Side-chain requirements for an antibody against a Pseudoalteromonadaceae transcriptional regulator

A surface that mixes hydrophobic side chains with charges and exposed backbone poses a chemical problem: a binder must cover the former without leaving buried polar groups unpaired. The site studied here, formed by helices and loops of a transcriptional regulator from Pseudoalteromonadaceae, was of this kind.

The target sequence was: MKNNALKKAINIFGDQTSLSKAIGCSQQNISYWLKTGKVAADKVIPLERATGIPRYEFRPDIFPDDNDNNKRAA

The starting antibody Fv was: VH: QVQLVQSGAEVKKPGASVKVSCKASGYTFLDYNMNWVRQAPGQGLEWIGVILPFSGATWLDQKFKDRVTITVDKSTSTAYMELSSLRSEDTAVYYCARVLAYRREEIYWGQGTLVTVSS VL: EIVLTQSPATLSLSPGERATLSCRASESLNNDKSEFFNWFQQKPGQPPKLLIHAVSKLASGVPSRFSGSGSGTDFTLTISSLEPEDFAVYFCQQEQVKSVTFGGGTKVEIK

In silico complex, binder last:
């Protein structure tokens, strides 16, 4: 549902504070994104790097899952 | 091909420091976490800590937090682990290990660096 | 923090025998945590090698005589018929990004 990728990211780090440290933001930013359902565009790549969750799971409007070769090769 | 090449063996006296390097090649250094693990002779594996190279964020096991510093040099794709105030029980092989966070691809280990602490 | 306790410490067996290695977690692992439960093989003078990930999934190139199972607090590595190259030390591991825990190891040695 709404926020599934962000909730998974939080679970991977155990809490919002640890995730905010990993991606260079505040815990309040993460709380705000949970409320709005929309991660800031400039934090999507940091989130992917920190958690391994694909960028298109956070913001498909910016990073569409277009069935690329990386998905098929994996 | 992915390679993690560590610095050579070290012999140290109690109270000294050691800095072990781990040079990565064959992959995008910023995309993967780097862990440090040690193994005393005849003993099990002991996790030391992790660094996320892209942000510099680190977490250390509680046992080591006052004596270990983990860093990276992004320009050379090299991770470092420095252990201070060495004791004889710090004698171990020290490994760096690259872990892929979500695809469960093979974990790659460095060849190990023997650090011997003796008077 | 999660503590992993392996048993037995040593398993003395002959080639062709079945090996059963146990790993117990100090707290129940749910789906997210069990996804990062792994088994490693280590031979003398070598770094560990990934054998099984996500409890039961074989790593690339690992023979089918290896299998993993378990849930909650109890996890098992099974080698259905020991080959000479299987005499080694085996570690369980639970991994999170900000912490990693290893079991103490089980040495599988030739009788």

All structures and effects on binding were estimates from a prediction model, and none was measured. Numbering is sequential along each chain rather than by an antibody scheme. Antibody residues are marked VH or VL, and unmarked residues belong to the target. The starting design served as the initial running best.

The first variant, VH Y102E/VL V97D, replaced a CDR-H3 tyrosine lying against Gly52 and Pro54 and a CDR-L3 valine resting on Ile12 and Phe13. It was far less likely to bind, by the model, and had no reliable pose. Carboxylates are costly to bury against nonpolar surfaces, which could have mattered at either position.

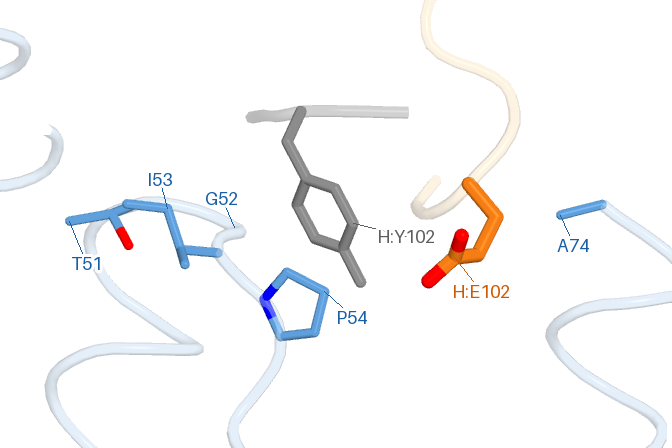
VH Y102E overlaid on the earlier pose near Gly52 and Pro54, with the old side chain gray, the new one orange and target residues blue. Here and below, any dashes link polar atoms that lie close in one sampled model; a bond that most other predictions lack is treated as absent in the text.

In VH D31Y/VL D32Q, one aspartate had formed a salt bridge from CDR-H1 to Arg49, while the other, in CDR-L1, had only grazed Asn11. The variant ranked far lower. The model could not place it with confidence, so the effects of the two lost charges could not be separated.

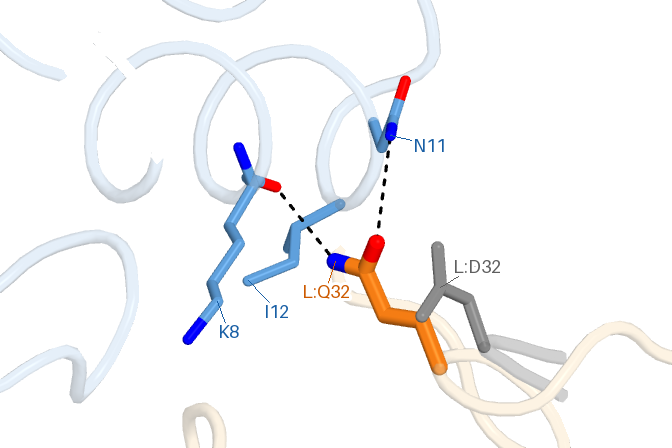
VL D32Q beside Lys8, Asn11 and Ile12.

VH D31Y/VL V97Q altered the same partner of Arg49 together with the valine on Ile12 and Phe13. The calculation strongly disfavored it, again finding no dependable pose. A polar amide may have suited that hydrophobic pair poorly, although the VH mutation could also have been responsible.

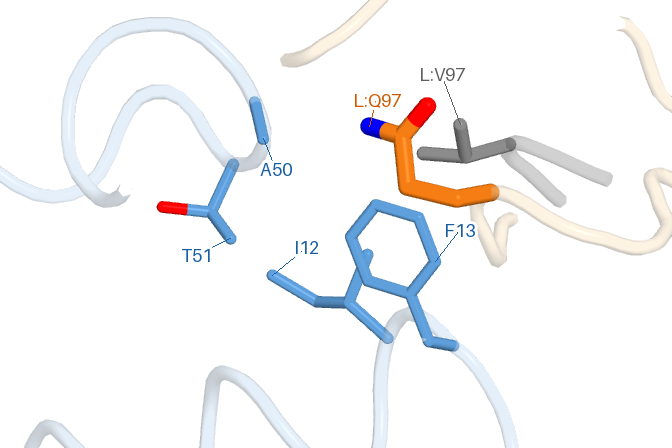
VL V97Q with Ile12, Phe13, Ala50 and Thr51.

VH A57V/VL K33R changed a CDR-H2 alanine touching Lys21 and a CDR-L1 lysine with no persistent target contact. This was a better predicted binder and became the running best. VH Val57 stayed against Lys21, perhaps covering more of its aliphatic stem, while VL Arg33 found no steady partner. Elsewhere, VH Tyr102 reached Ile12, VL Phe36 reached Asn11, and VH Leu52 left Ala50. Neither mutation could be credited alone.

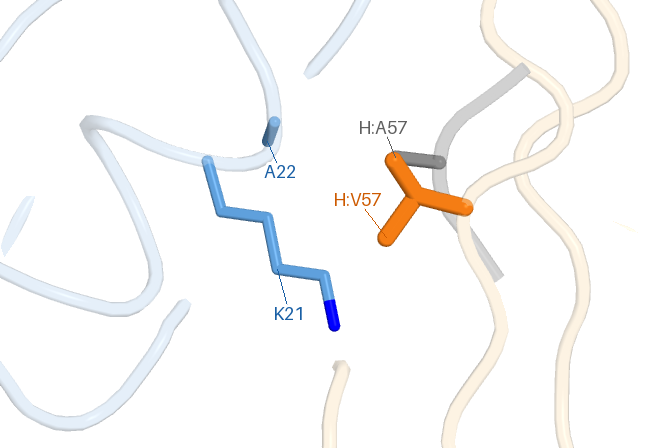
VH A57V next to Lys21 and Ala22.

VH Y102D removed a tyrosine that now hydrogen-bonded to Lys8, lay against Lys8, Ile12, Gly52, Ile53 and Pro54, and paired its backbone with that of Thr51. The variant ranked far lower and lacked a credible pose. A short, charged side chain presumably could not replace the ring's broad packing, even with a lysine nearby.

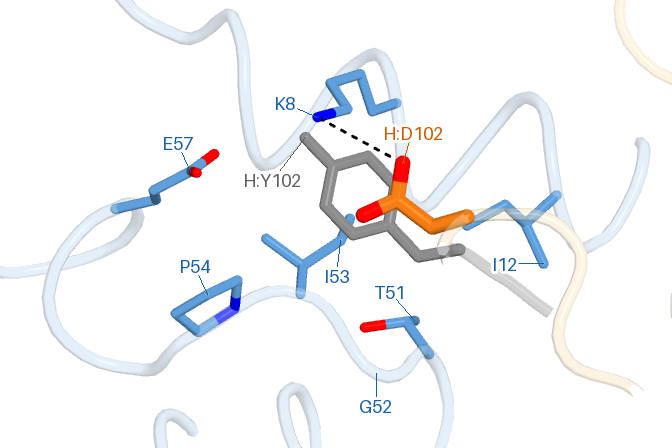
VH Y102D among Lys8, Ile12, Thr51 to Pro54, and Glu57.

VH D31E/Y102H lengthened the acid paired with Arg49 and exchanged the same tyrosine for a smaller ring. The result was a poorer predicted binder. VH Glu31 scarcely reached Arg49, and VH His102 touched Ile12 and Thr51 to Ile53 but lost Lys8 and Pro54. A new salt bridge from VL Glu35 to Lys8 apparently did not compensate.

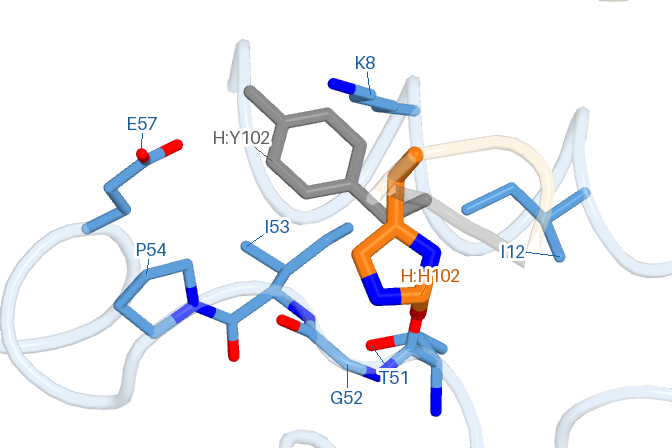
VH Y102H with Lys8, Ile12, Thr51 to Pro54, and Glu57.

VL F36L replaced a CDR-L1 phenylalanine that leaned on Asn11 and Ile12. The calculation favored this variant, which was carried forward. The leucine retained only the Ile12 contact. A smaller aliphatic group may have fitted there more comfortably, though the contacts alone did not explain the gain.

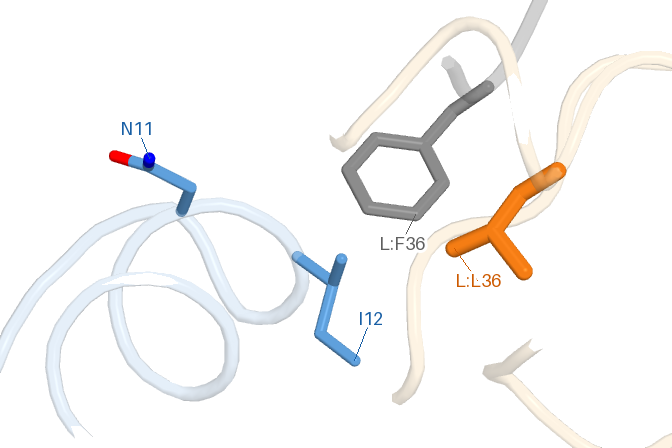
VL F36L beside Asn11 and Ile12.

VH L52F enlarged a CDR-H2 leucine that sat against Ala22. By the model, binding became far less likely. The ring touched Phe13 and Ala50 instead, while VH Tyr102 lost its hydrogen bond to Lys8 and its contact with Pro54. The added bulk probably shifted the antibody enough to disturb CDR-H3.

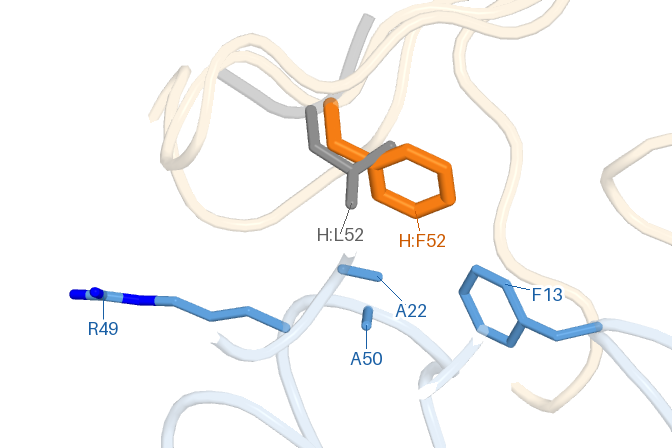
VH L52F among Phe13, Ala22, Arg49 and Ala50.

VH D31L/VL D32Y removed both the salt bridge to Arg49 and an aspartate that by then touched Lys8 and Asn11 and hydrogen-bonded to the latter. It was strongly disfavored, and no convincing pose emerged. Larger, less polar residues may have been ill suited to one or both of these polar surroundings.

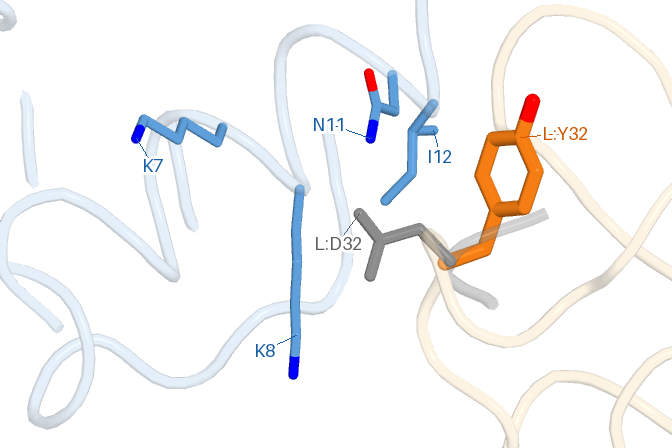
VL D32Y near Lys7, Lys8, Asn11 and Ile12.

VH N33Y/VL D32L changed that same VL aspartate and a CDR-H1 asparagine hydrogen-bonded to the Ala50 backbone. This was a much poorer predicted binder. VH Tyr33 kept the bond and added packing on Ala50, but VL Leu32 touched Asn11 without bonding to it, and VH Tyr102 lost Lys8 and Pro54. Either substitution might have displaced CDR-H3.

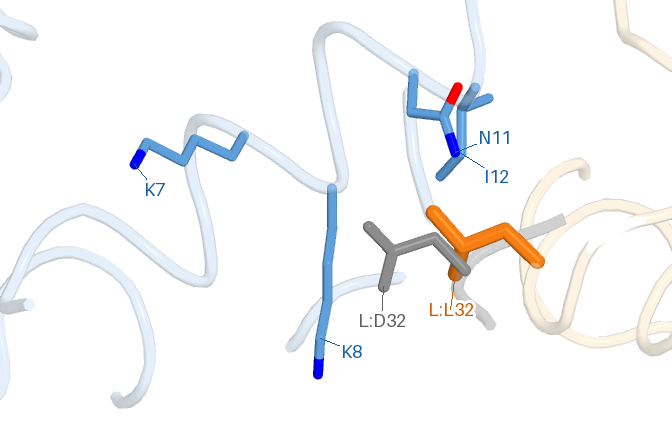
VL D32L with Lys7, Lys8, Asn11 and Ile12.

VH L30T/VL Q96R replaced a CDR-H1 leucine that just brushed Arg49 and a CDR-L3 glutamine lying on Ile12. It ranked higher and became the running best. VH Thr30 remained peripheral, whereas VL Arg96 hydrogen-bonded to the Asn11 backbone and lay against Gly14. Arginine is well suited to carbonyls exposed at a helix end, which offered a plausible but unisolated explanation. The gain came despite loss of the salt bridge between VH Asp31 and Arg49.

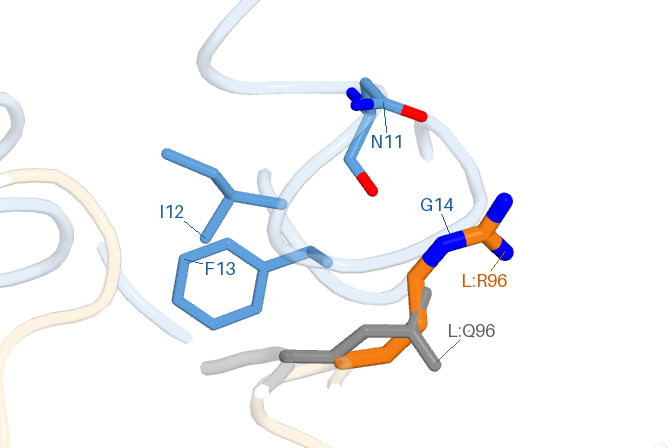
VL Q96R alongside Asn11, Ile12, Phe13 and Gly14.

VH T30V exchanged the threonine at the fringe of Arg49 for a nonpolar residue of similar shape. The ranking was essentially unchanged, and the mutation was not kept. The valine was equally marginal, and the VH Asp31 salt bridge returned without evident benefit.

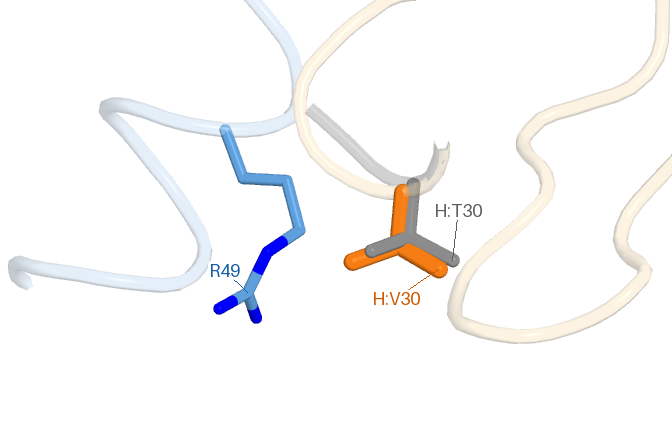
VH T30V near Arg49.

VH L52I introduced an isomer of the leucine, which now touched Phe13 and Ala22. The variant was about as likely to bind, by the model, and the leucine was retained. Isoleucine kept both contacts, suggesting that size and hydrophobicity mattered more than branching. VH Asp31 regained Arg49 and VH Phe54 reached Pro46 and Ala50, to no clear advantage.

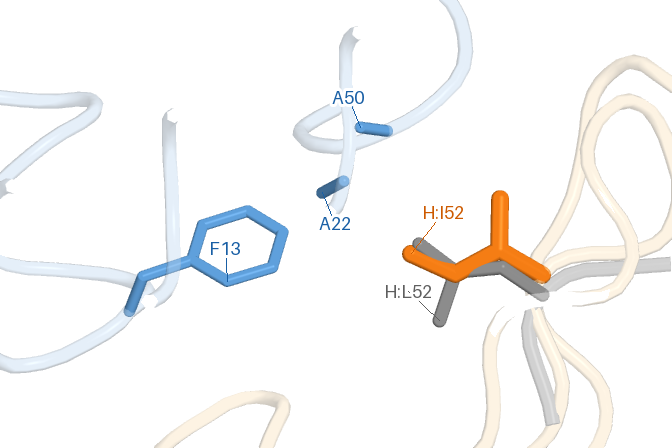
VH L52I with Phe13, Ala22 and Ala50.

VH L52Q/VL D32S altered that leucine on Phe13 and Ala22, along with the aspartate that touched Asn11 and bonded to it through its own backbone. The calculation disfavored the pair. VL Ser32 preserved these contacts and added a hydrogen bond, but VH Gln52 lost Phe13, and VH Asn33 lost its bond to Ala50. A polar group in the hydrophobic recess was a likely cause, although the lost VL charge may have contributed.

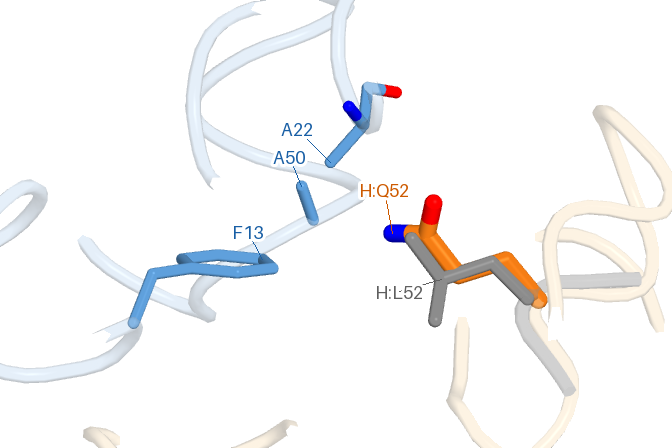
VH L52Q among Phe13, Ala22 and Ala50.

VH D31Y/R103T replaced an aspartate now barely in reach of Arg49 and a CDR-H3 arginine lying on Gly52. It ranked lower. VH Tyr31 settled against Arg49 and VL Arg96 gained a hydrogen bond to Asn11, but VH Thr103 only skimmed Gly52 and Arg72. Reduced coverage of the Gly52 loop, loss of the acid, or both could have accounted for the decline.

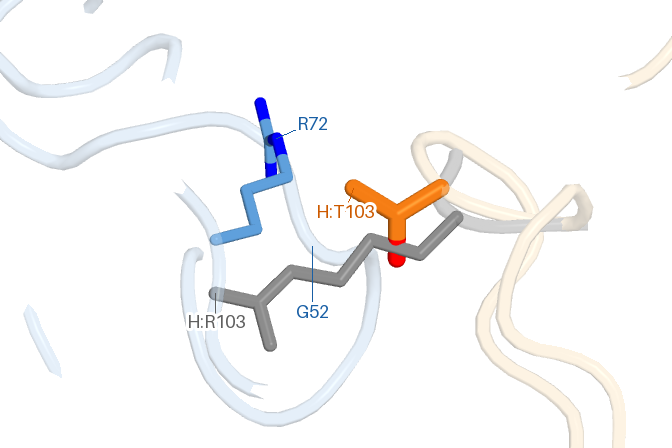
VH R103T near Gly52 and Arg72.

VH A101M/VL V97P changed a CDR-H3 alanine touching Ile12 and the valine that covered Ile12 and Phe13 while pairing its backbone with that of Ile12. Binding was far less likely, by the model. Proline kept the packing but lost the hydrogen bond, as might be expected without an amide hydrogen. The methionine lay on Gly52 instead of Ile12, VH Leu100 left Thr51 and Gly52, VH Leu52 left Phe13, and VH Arg103 approached the like-charged Lys8. Crowding and the broken backbone pairing probably outweighed a restored Arg49 salt bridge and a new contact between VH Tyr102 and Ile12.

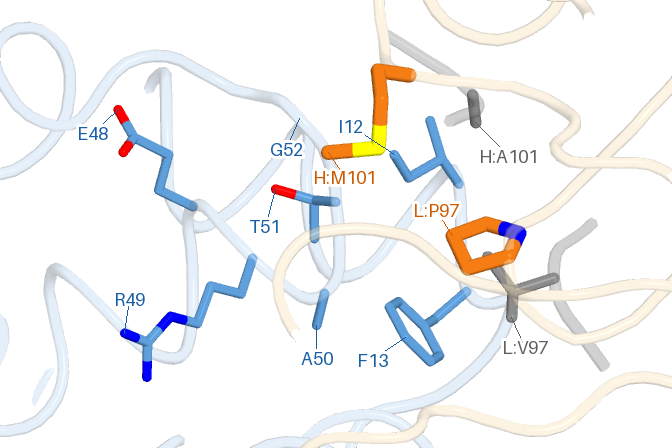
VL V97P and VH A101M with Ile12, Phe13, and Glu48 to Gly52.

The best design overall carried VH L30T/A57V and VL K33R/F36L/Q96R. It was a far better predicted binder than the start, with a confidently modelled interface.

Its sequence was: VH: QVQLVQSGAEVKKPGASVKVSCKASGYTFTDYNMNWVRQAPGQGLEWIGVILPFSGVTWLDQKFKDRVTITVDKSTSTAYMELSSLRSEDTAVYYCARVLAYRREEIYWGQGTLVTVSS VL: EIVLTQSPATLSLSPGERATLSCRASESLNNDRSELFNWFQQKPGQPPKLLIHAVSKLASGVPSRFSGSGSGTDFTLTISSLEPEDFAVYFCQQERVKSVTFGGGTKVEIK

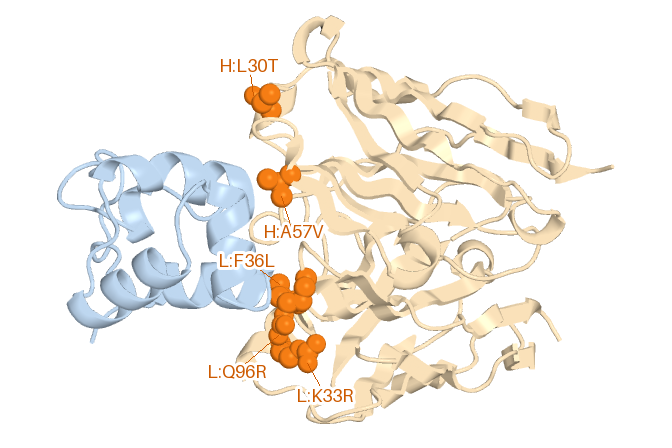
The final complex, with the target pale blue, the antibody pale orange, and side chains that differ from the start shown as orange spheres.

Taken together, the predictions favored modestly sized hydrophobic residues around Ile12, Phe13 and Ala22: leucine or isoleucine at VH 52, leucine at VL 36 and, on evidence from paired mutations, alanine at VH 101 and valine with a free backbone amide at VL 97. They also favored tyrosine at VH 102, spanning the Gly52 loop and hydrogen-bonding to Lys8 and Glu57, flanked by VH Leu100 and Arg103. VH Val57 on Lys21 and VL Arg96 at the Asn11 backbone belonged to favored pairs. VH Phe54 on Arg49, VH Trp59 on Phe13 and Ser18, and VL Lys98 bonding to Asp15 and Ser18 also supported the modelled interface but were never varied.

The calculation argued against an acid at VH 102, phenylalanine at VH 52 and, less directly, polar groups facing Ile12 and Phe13. Every variant replacing VH Asp31, VH Asn33 or VL Asp32 ranked lower, though always with a second mutation, so these were best left in place. Additional contacts around Arg49, including the salt bridge, brought no predicted gain by themselves.